# Design review: a minibinder for a DUF1415 domain-containing protein

The target is a bacterial DUF1415 domain-containing protein.

Target sequence: MVAQNQTIIDSCRQWVEKVIVGLNFCPFAKPVVESGKVSYSVVNERLLEHCLQALSDELKRLNDDVRVETSLLIYPVGFEAFDDYLELAGIADELLIEEGFEGVFQLATFHPDYCFEGQVYDDAANYTNRSPYPILHILREASVEKALESVANPDKIPNRNIEFARTKGLDEMKALLADCKRT

Starting binder sequence: SPISPFLRRLLPRVREALRRWDAGEDDLATVYRKGWGGGSRVKELFSIFDFISPVTTLRRIAPVLERYFAEN

Structure prediction before any mutation:
Amino acid sequence: MVAQNQTIIDSCRQWVEKVIVGLNFCPFAKPVVESGKVSYSVVNERLLEHCLQALSDELKRLNDDVRVETSLLIYPVGFEAFDDYLELAGIADELLIEEGFEGVFQLATFHPDYCFEGQVYDDAANYTNRSPYPILHILREASVEKALESVANPDKIPNRNIEFARTKGLDEMKALLADCKRT
Amino acid sequence: SPISPFLRRLLPRVREALRRWDAGEDDLATVYRKGWGGGSRVKELFSIFDFISPVTTLRRIAPVLERYFAEN
Repeated sequence: MVAQNQTIIDSCRQWVEKVIVGLNFCPFAKPVVESGKVSYSVVNERLLEHCLQALSDELKRLNDDVRVETSLLIYPVGFEAFDDYLELAGIADELLIEEGFEGVFQLATFHPDYCFEGQVYDDAANYTNRSPYPILHILREASVEKALESVANPDKIPNRNIEFARTKGLDEMKALLADCKRT
Repeated sequence: SPISPFLRRLLPRVREALRRWDAGEDDLATVYRKGWGGGSRVKELFSIFDFISPVTTLRRIAPVLERYFAEN
């Protein structure tokens, strides 16, 4: 049974709140989430051209509307395989540049089967980027740059996240993600 | 703007970037400077959180673009 859009959005919102913010994987996320400025959109397209058009439209919307701080584009169909998702993400990054948004926006990548280069699939550290559904996350570079100014040691965030996730362990990280899918 | 013209312009750029890399004409720093993999300070910090090797990305997307035009 294909989940309805609101069920998908609720699952991703729970993941952002309980994992990303709750475990402090992105220390810049908490104020944005608490102020209600995160947009969640489901893209029910599987054809490359349509998926990219949805991204183009959202980039233009964010450029025109500063009340939305950041946006998560959720791709629930067609990208179950991590490699298929990475194909989309790679071309999406080039589209962002082509449309003149280099330096303005950037994309962060999340996927249920996310695996960092050089890590094994069962490394708990992969759970910093394992989301309930495939996501392209649009960030404003100016906002992230400002947030980095208030972080004493931003260089240490990736290693802290890796160590935290590994210490928590694979079973616990799996359970946290699974709980987000039951909303 | 229409996505198909963008994809049509992208393919030859990807092919040339891979040709230069395979021929040893560019190193990884040059691929980054040519915009493959982003160039802002913020993006460099987030690439620590994400897997984005610009050469791996180019190799991944080239056959997708080629297949797209073979079918369309």

All structures and binding effects here come from computation rather than experiment.

## Binder helices 1 and 3

Step 1 combines Ile3→His and Leu10→Arg in helix 1 with Phe46→Leu in helix 3, and predicted affinity is far lower. Beforehand, Ile3 rests against target Glu49, Leu52, Gln53 and Leu95, Leu10 against target Glu94, and Phe46 against target Phe28 and Val144. The variant cannot be placed reliably on the target, so its contacts are unknown and no single edit takes the blame. The start remains the working design.

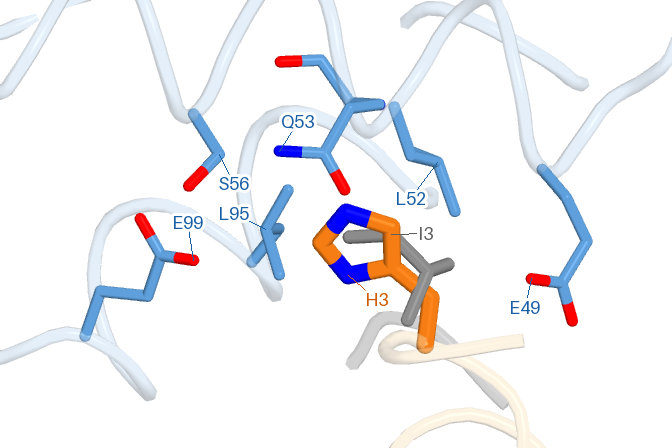
Ile3→His near target Glu49, Leu52, Gln53 and Leu95, with the old side chain gray, the new one orange and target residues blue. The close-ups each come from a single predicted structure, whose polar contacts are dashed; some don't hold up in repeat predictions, and the text doesn't count them.

Step 2, Phe46→Met, leaves predicted affinity about the same and is not kept. Methionine retains the ring's contacts with target Phe28 and Val144 and adds Gln106, suggesting that an aromatic side chain is unnecessary here.

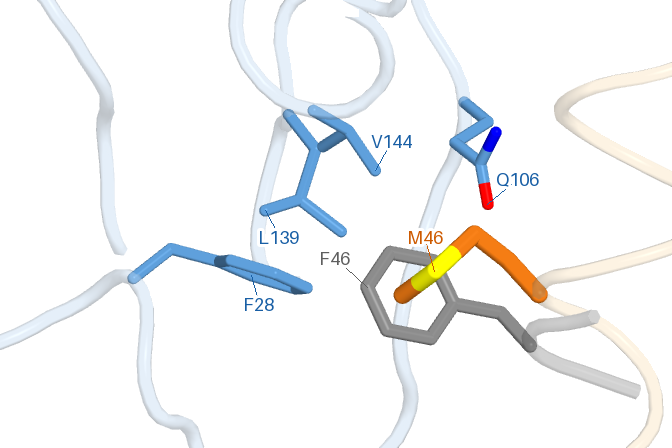
Phe46→Met with target Phe28, Gln106, Leu139 and Val144.

With Ile3→Leu in step 3, predicted affinity is lower. Leucine still meets target Leu52, Gln53 and Leu95 but loses Glu49, and a new salt bridge from binder Arg13 to target Glu94 does not compensate. The two side chains are equal in size, so shape probably matters. Ile3 stays.

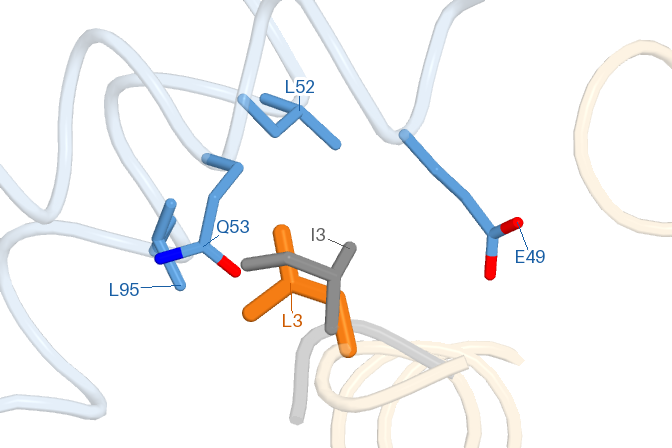
Ile3→Leu with target Glu49, Leu52, Gln53 and Leu95.

## The target helix around Glu94 and the contacts flanking it

Step 4 makes Ile61→Arg in binder helix 4, and predicted affinity is much lower. Both residues lie over target Gly90 and Ile91, and arginine adds a salt bridge to target Glu94 and a backbone hydrogen bond with Glu87. Binder Arg60, however, loses target Leu86. Putting a long, charged side chain on this nonpolar patch may cost more than the new bonds return, and Ile61 is retained.

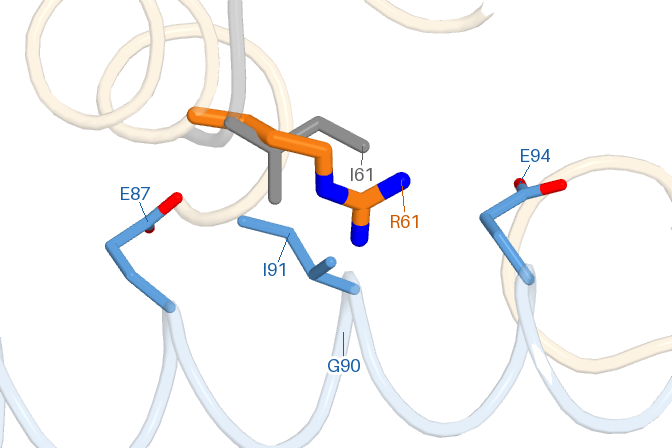
Ile61→Arg with target Glu87, Gly90, Ile91 and Glu94.

Step 5, Gly35→Met in binder helix 2, gives higher predicted affinity and enters the working design. Like glycine, methionine only grazes target Glu94 and Ile97, so the benefit may come from steadying the helix, which glycine tends to loosen. Binder Leu10 now reaches target Ile91, Arg13 pairs with target Glu94, and Trp36 hydrogen-bonds to the target's Gly90 backbone. Some contacts disappear, including the hydrogen bond from binder Asp50 to target Tyr114.

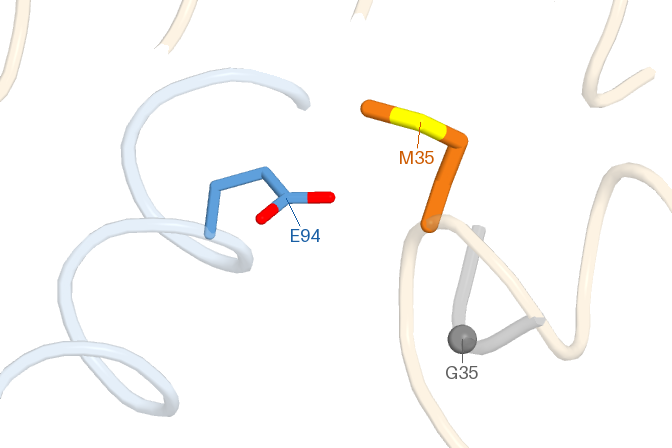
Gly35→Met near target Glu94, with the old binder overlaid on the new pose.

In step 6, Leu45→Phe in helix 3 has little effect on predicted affinity. The ring keeps target Pro158 and trades Pro154 for Ile157, while binder Ser53 and Thr56 gain hydrogen bonds to target Glu117. One nonpolar contact appears to stand in for another, and the edit is set aside.

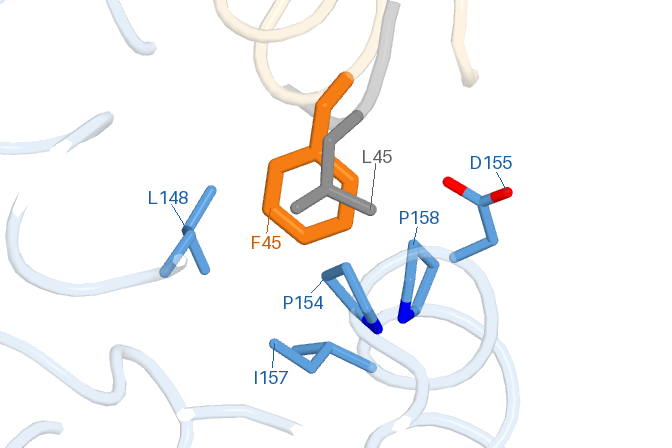
Leu45→Phe with target Leu148, Pro154, Ile157 and Pro158.

Step 7 joins Phe6→Val in helix 1 with Val42→Ile and Lys43→Glu in helix 3. Predicted affinity is far lower, and none is kept. Phe6 spans target Ile91, Glu94, Leu95 and Glu98, whereas valine reaches only the last two. Ile42 keeps target Val144 but exchanges Glu145 for Gln106, and Glu43 puts a negative charge where lysine skims target Asp93. Lost nonpolar coverage and charge repulsion are both plausible causes, but they cannot be separated.

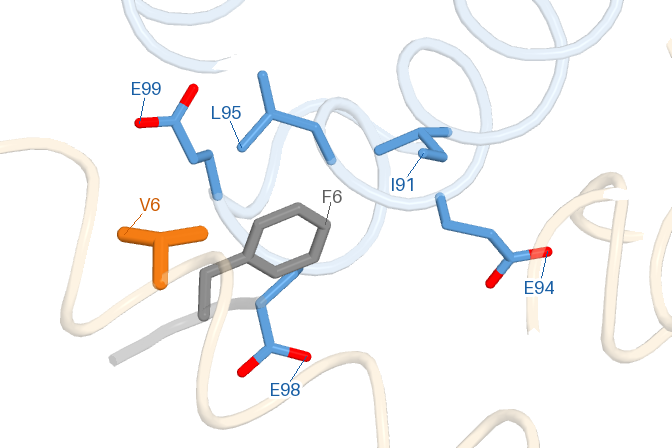
Phe6→Val with target Ile91, Glu94, Leu95 and Glu98.

After Trp36→Thr in helix 2, step 8, predicted affinity is essentially unchanged. Threonine keeps target Ile97 but gives up Asp93, Glu94 and the hydrogen bond to Gly90. Neighbours may compensate, since binder Met35 settles against target Glu94 and the Gly39 backbone bonds to target Glu102. The working design keeps Trp36.

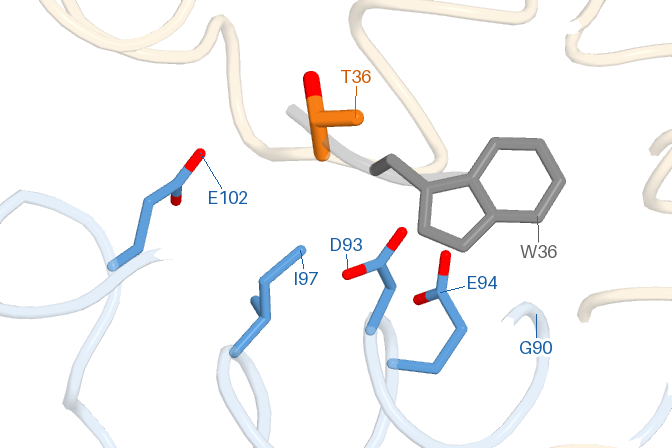
Trp36→Thr with target Gly90, Asp93, Glu94 and Ile97.

## The binder loop near target Tyr114, with helices 2 and 4

Step 9 makes Phe51→Ala in the loop after helix 3. Predicted affinity is higher, and the edit is carried forward. Phenylalanine contacts target Tyr114 and Phe116, while alanine sits among Phe82, Leu86 and Tyr114. Binder Phe46 also gains target Ala108, and Ile48 gains target Asp93, suggesting that a small side chain lets this stretch seat more closely.

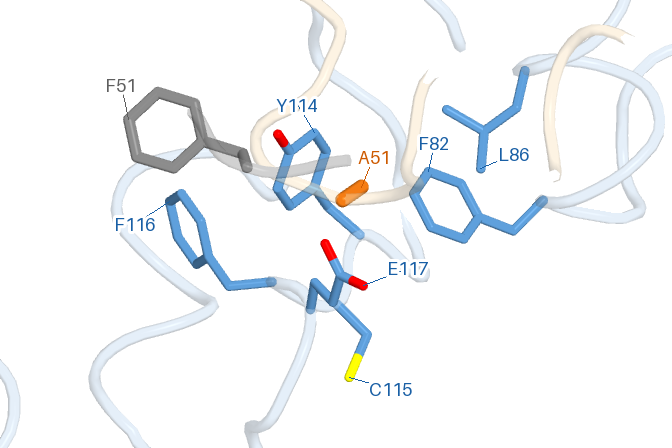
Phe51→Ala with target Phe82, Leu86, Tyr114 and Phe116.

With Met35→Ile in step 10, predicted affinity is sharply lower, so methionine stays. Neither side chain makes much contact with the target. Binder Trp36 loses target Glu94 and its bond to Gly90, but step 8 tolerates those losses; binder Ser1 also loses a hydrogen bond to target Glu49. The contacts offer no clear explanation, though isoleucine's branch next to the backbone may fit poorly in helix 2.

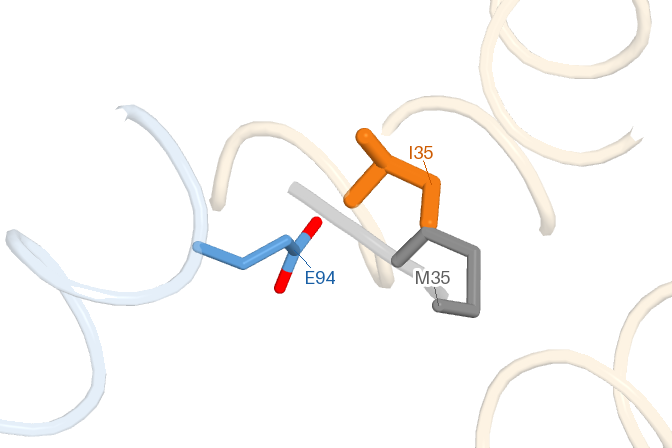
Met35→Ile near target Glu94.

Step 11, Val64→Asn in helix 4, lowers predicted affinity and is dropped. Asparagine preserves valine's contact with target Glu87 and adds a hydrogen bond to it. That bond probably fails to repay the cost of drawing a polar amide out of water.

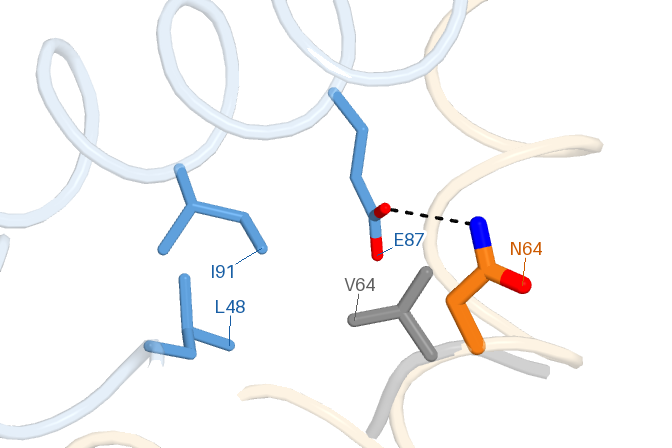
Val64→Asn with target Leu48, Glu87 and Ile91.

Step 12 brings Tyr32→Lys to helix 2, and predicted affinity is higher. Neither residue touches the target consistently, and binder Ser40 loses its hydrogen bond to target Glu141, so contacts do not account for the gain. Extra positive charge might suit the acidic target surface from a distance. Lys32 joins the working design.

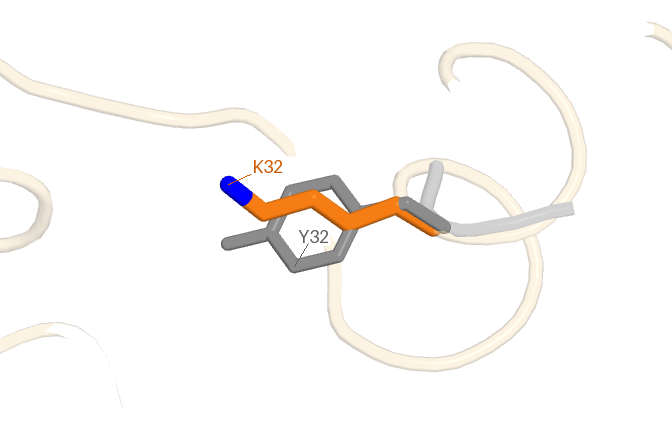
Tyr32→Lys, with no target residue near enough to be drawn.

For Trp36→Phe in step 13, predicted affinity holds about level, and the edit is not adopted. Phenylalanine still covers target Asp93 and Glu94 but loses Ile97 and cannot donate the hydrogen bond to Gly90. Together with the threonine variant, this suggests that the bond is dispensable.

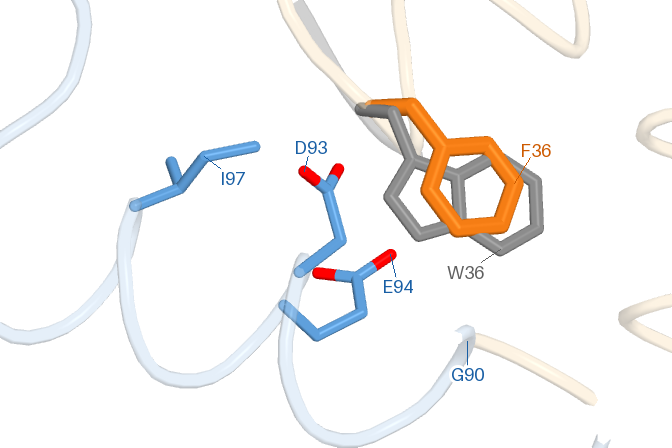
Trp36→Phe with target Gly90, Asp93, Glu94 and Ile97.

Met35→Leu, step 14, makes no clear difference to predicted affinity, and Met35 remains. Leucine likewise only brushes target Glu94 and Ile97. Farther off, binder Arg41 gains a salt bridge to target Glu145 while Leu45 loses target Leu148. Leucine and methionine both favor helices more than glycine or isoleucine does, which fits a structural role for this position.

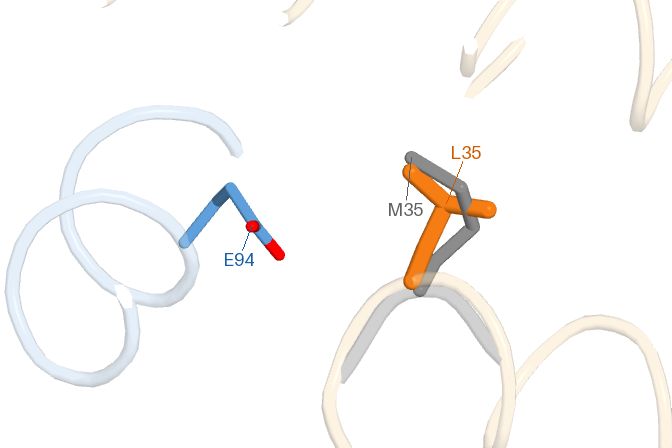
Met35→Leu near target Glu94.

## Binder helix 3 and its connection to helix 4

Step 15 makes Ala51→Met, and predicted affinity is far lower. Methionine leaves alanine's place among target Phe82, Leu86 and Tyr114 and makes only faint contact with Glu117. Binder Phe46 also loses target Gln106, Ala108 and Leu139. With phenylalanine and methionine both behind alanine, space here looks limited, and Ala51 stays.

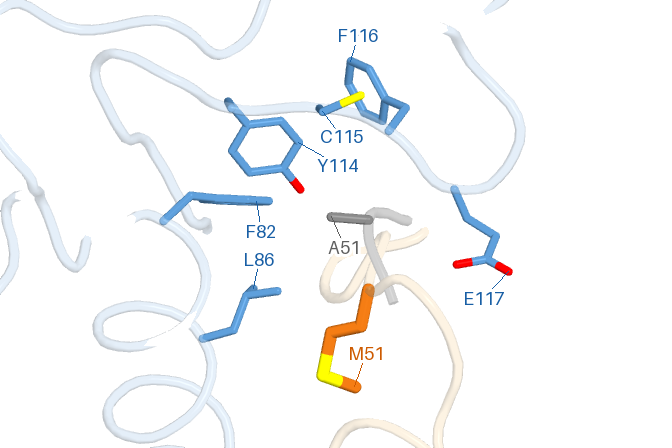
Ala51→Met with target Phe82, Leu86, Tyr114 and Glu117.

In step 16, Phe46→Glu leaves predicted affinity roughly where it is. Phenylalanine touches target Cys26, Phe28, Gln106, Ala108, Leu139 and Val144, whereas glutamate has no stable partner. New bonds from binder Arg41 to target Glu141 and Glu145 may offset the loss, or the ring may contribute less than its contacts imply. The edit is not kept.

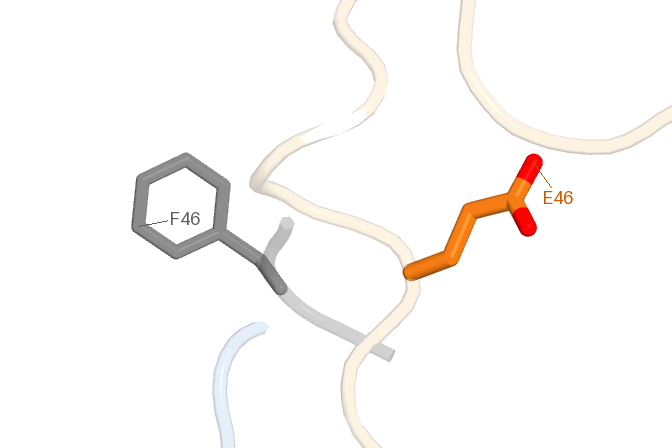
Phe46→Glu, with the old binder overlaid on the new pose and no target residue close enough to show.

Step 17 combines Leu45→Met in helix 3, Asp50→Gly in the loop and Thr57→Leu in helix 4. Predicted affinity is higher, and all three are kept. Met45 holds target Leu148 but loses Pro158. Gly50 gives up target Phe116 while preserving the backbone-to-backbone hydrogen bond with Glu117. Leu57 lightly touches target Leu86, Glu87 and Gly90, where threonine only approaches Gly90. Nearby, binder Ile48 shifts onto target Leu86 and Ala89, and Arg60 gains a salt bridge to target Asp84. The loop may be reseating, but no single edit can be credited.

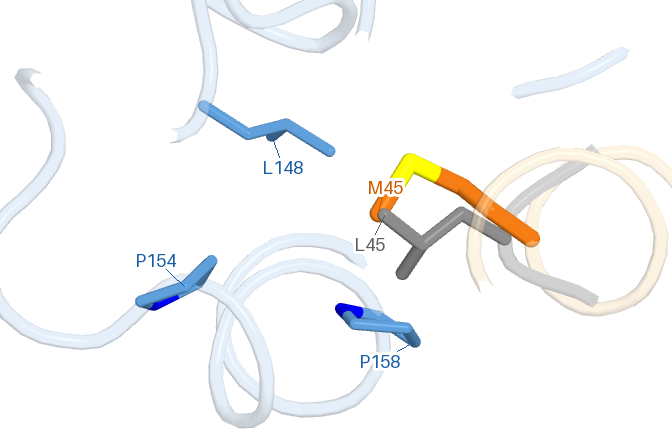
Leu45→Met with target Leu148, Pro154 and Pro158.

## The whole interface

The best design overall carries Tyr32→Lys, Gly35→Met, Leu45→Met, Asp50→Gly, Phe51→Ala and Thr57→Leu. Its predicted affinity is far higher than the start's, and its interface is modelled with confidence.

Final binder sequence: SPISPFLRRLLPRVREALRRWDAGEDDLATVKRKMWGGGSRVKEMFSIFGAISPVTLLRRIAPVLERYFAEN

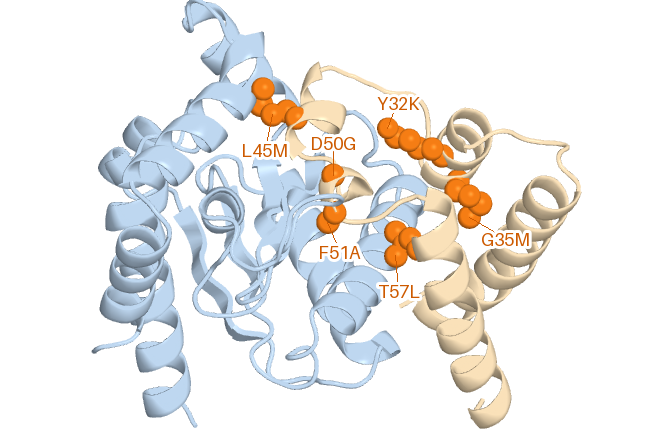
The final complex, with the target pale blue, the binder pale orange and side chains that differ from the start as orange spheres.

The predictions favor a binder that covers the target's helical surface around Leu52, Glu87, Gly90, Ile91 and Leu95 with well-shaped nonpolar side chains. Single edits support isoleucine at binder positions 3 and 61 and valine at 64, while the case for Phe6 rests on a combined edit. Binder Arg9, Arg13, Lys43 and Arg60 form modelled salt bridges with the surrounding acidic residues, though none is tested alone.

The predictions also favor a small residue at binder position 51, facing target Phe82, Leu86 and Tyr114, along with methionine or leucine at 35 and lysine over tyrosine at 32. Positions 36, 45 and 46 tolerate the single substitutions tried, despite touching the target. The changes to avoid are bulk at 51, isoleucine or glycine at 35, leucine at 3, and trading nonpolar side chains at 61 or 64 for polar ones, even when these add a hydrogen bond or salt bridge.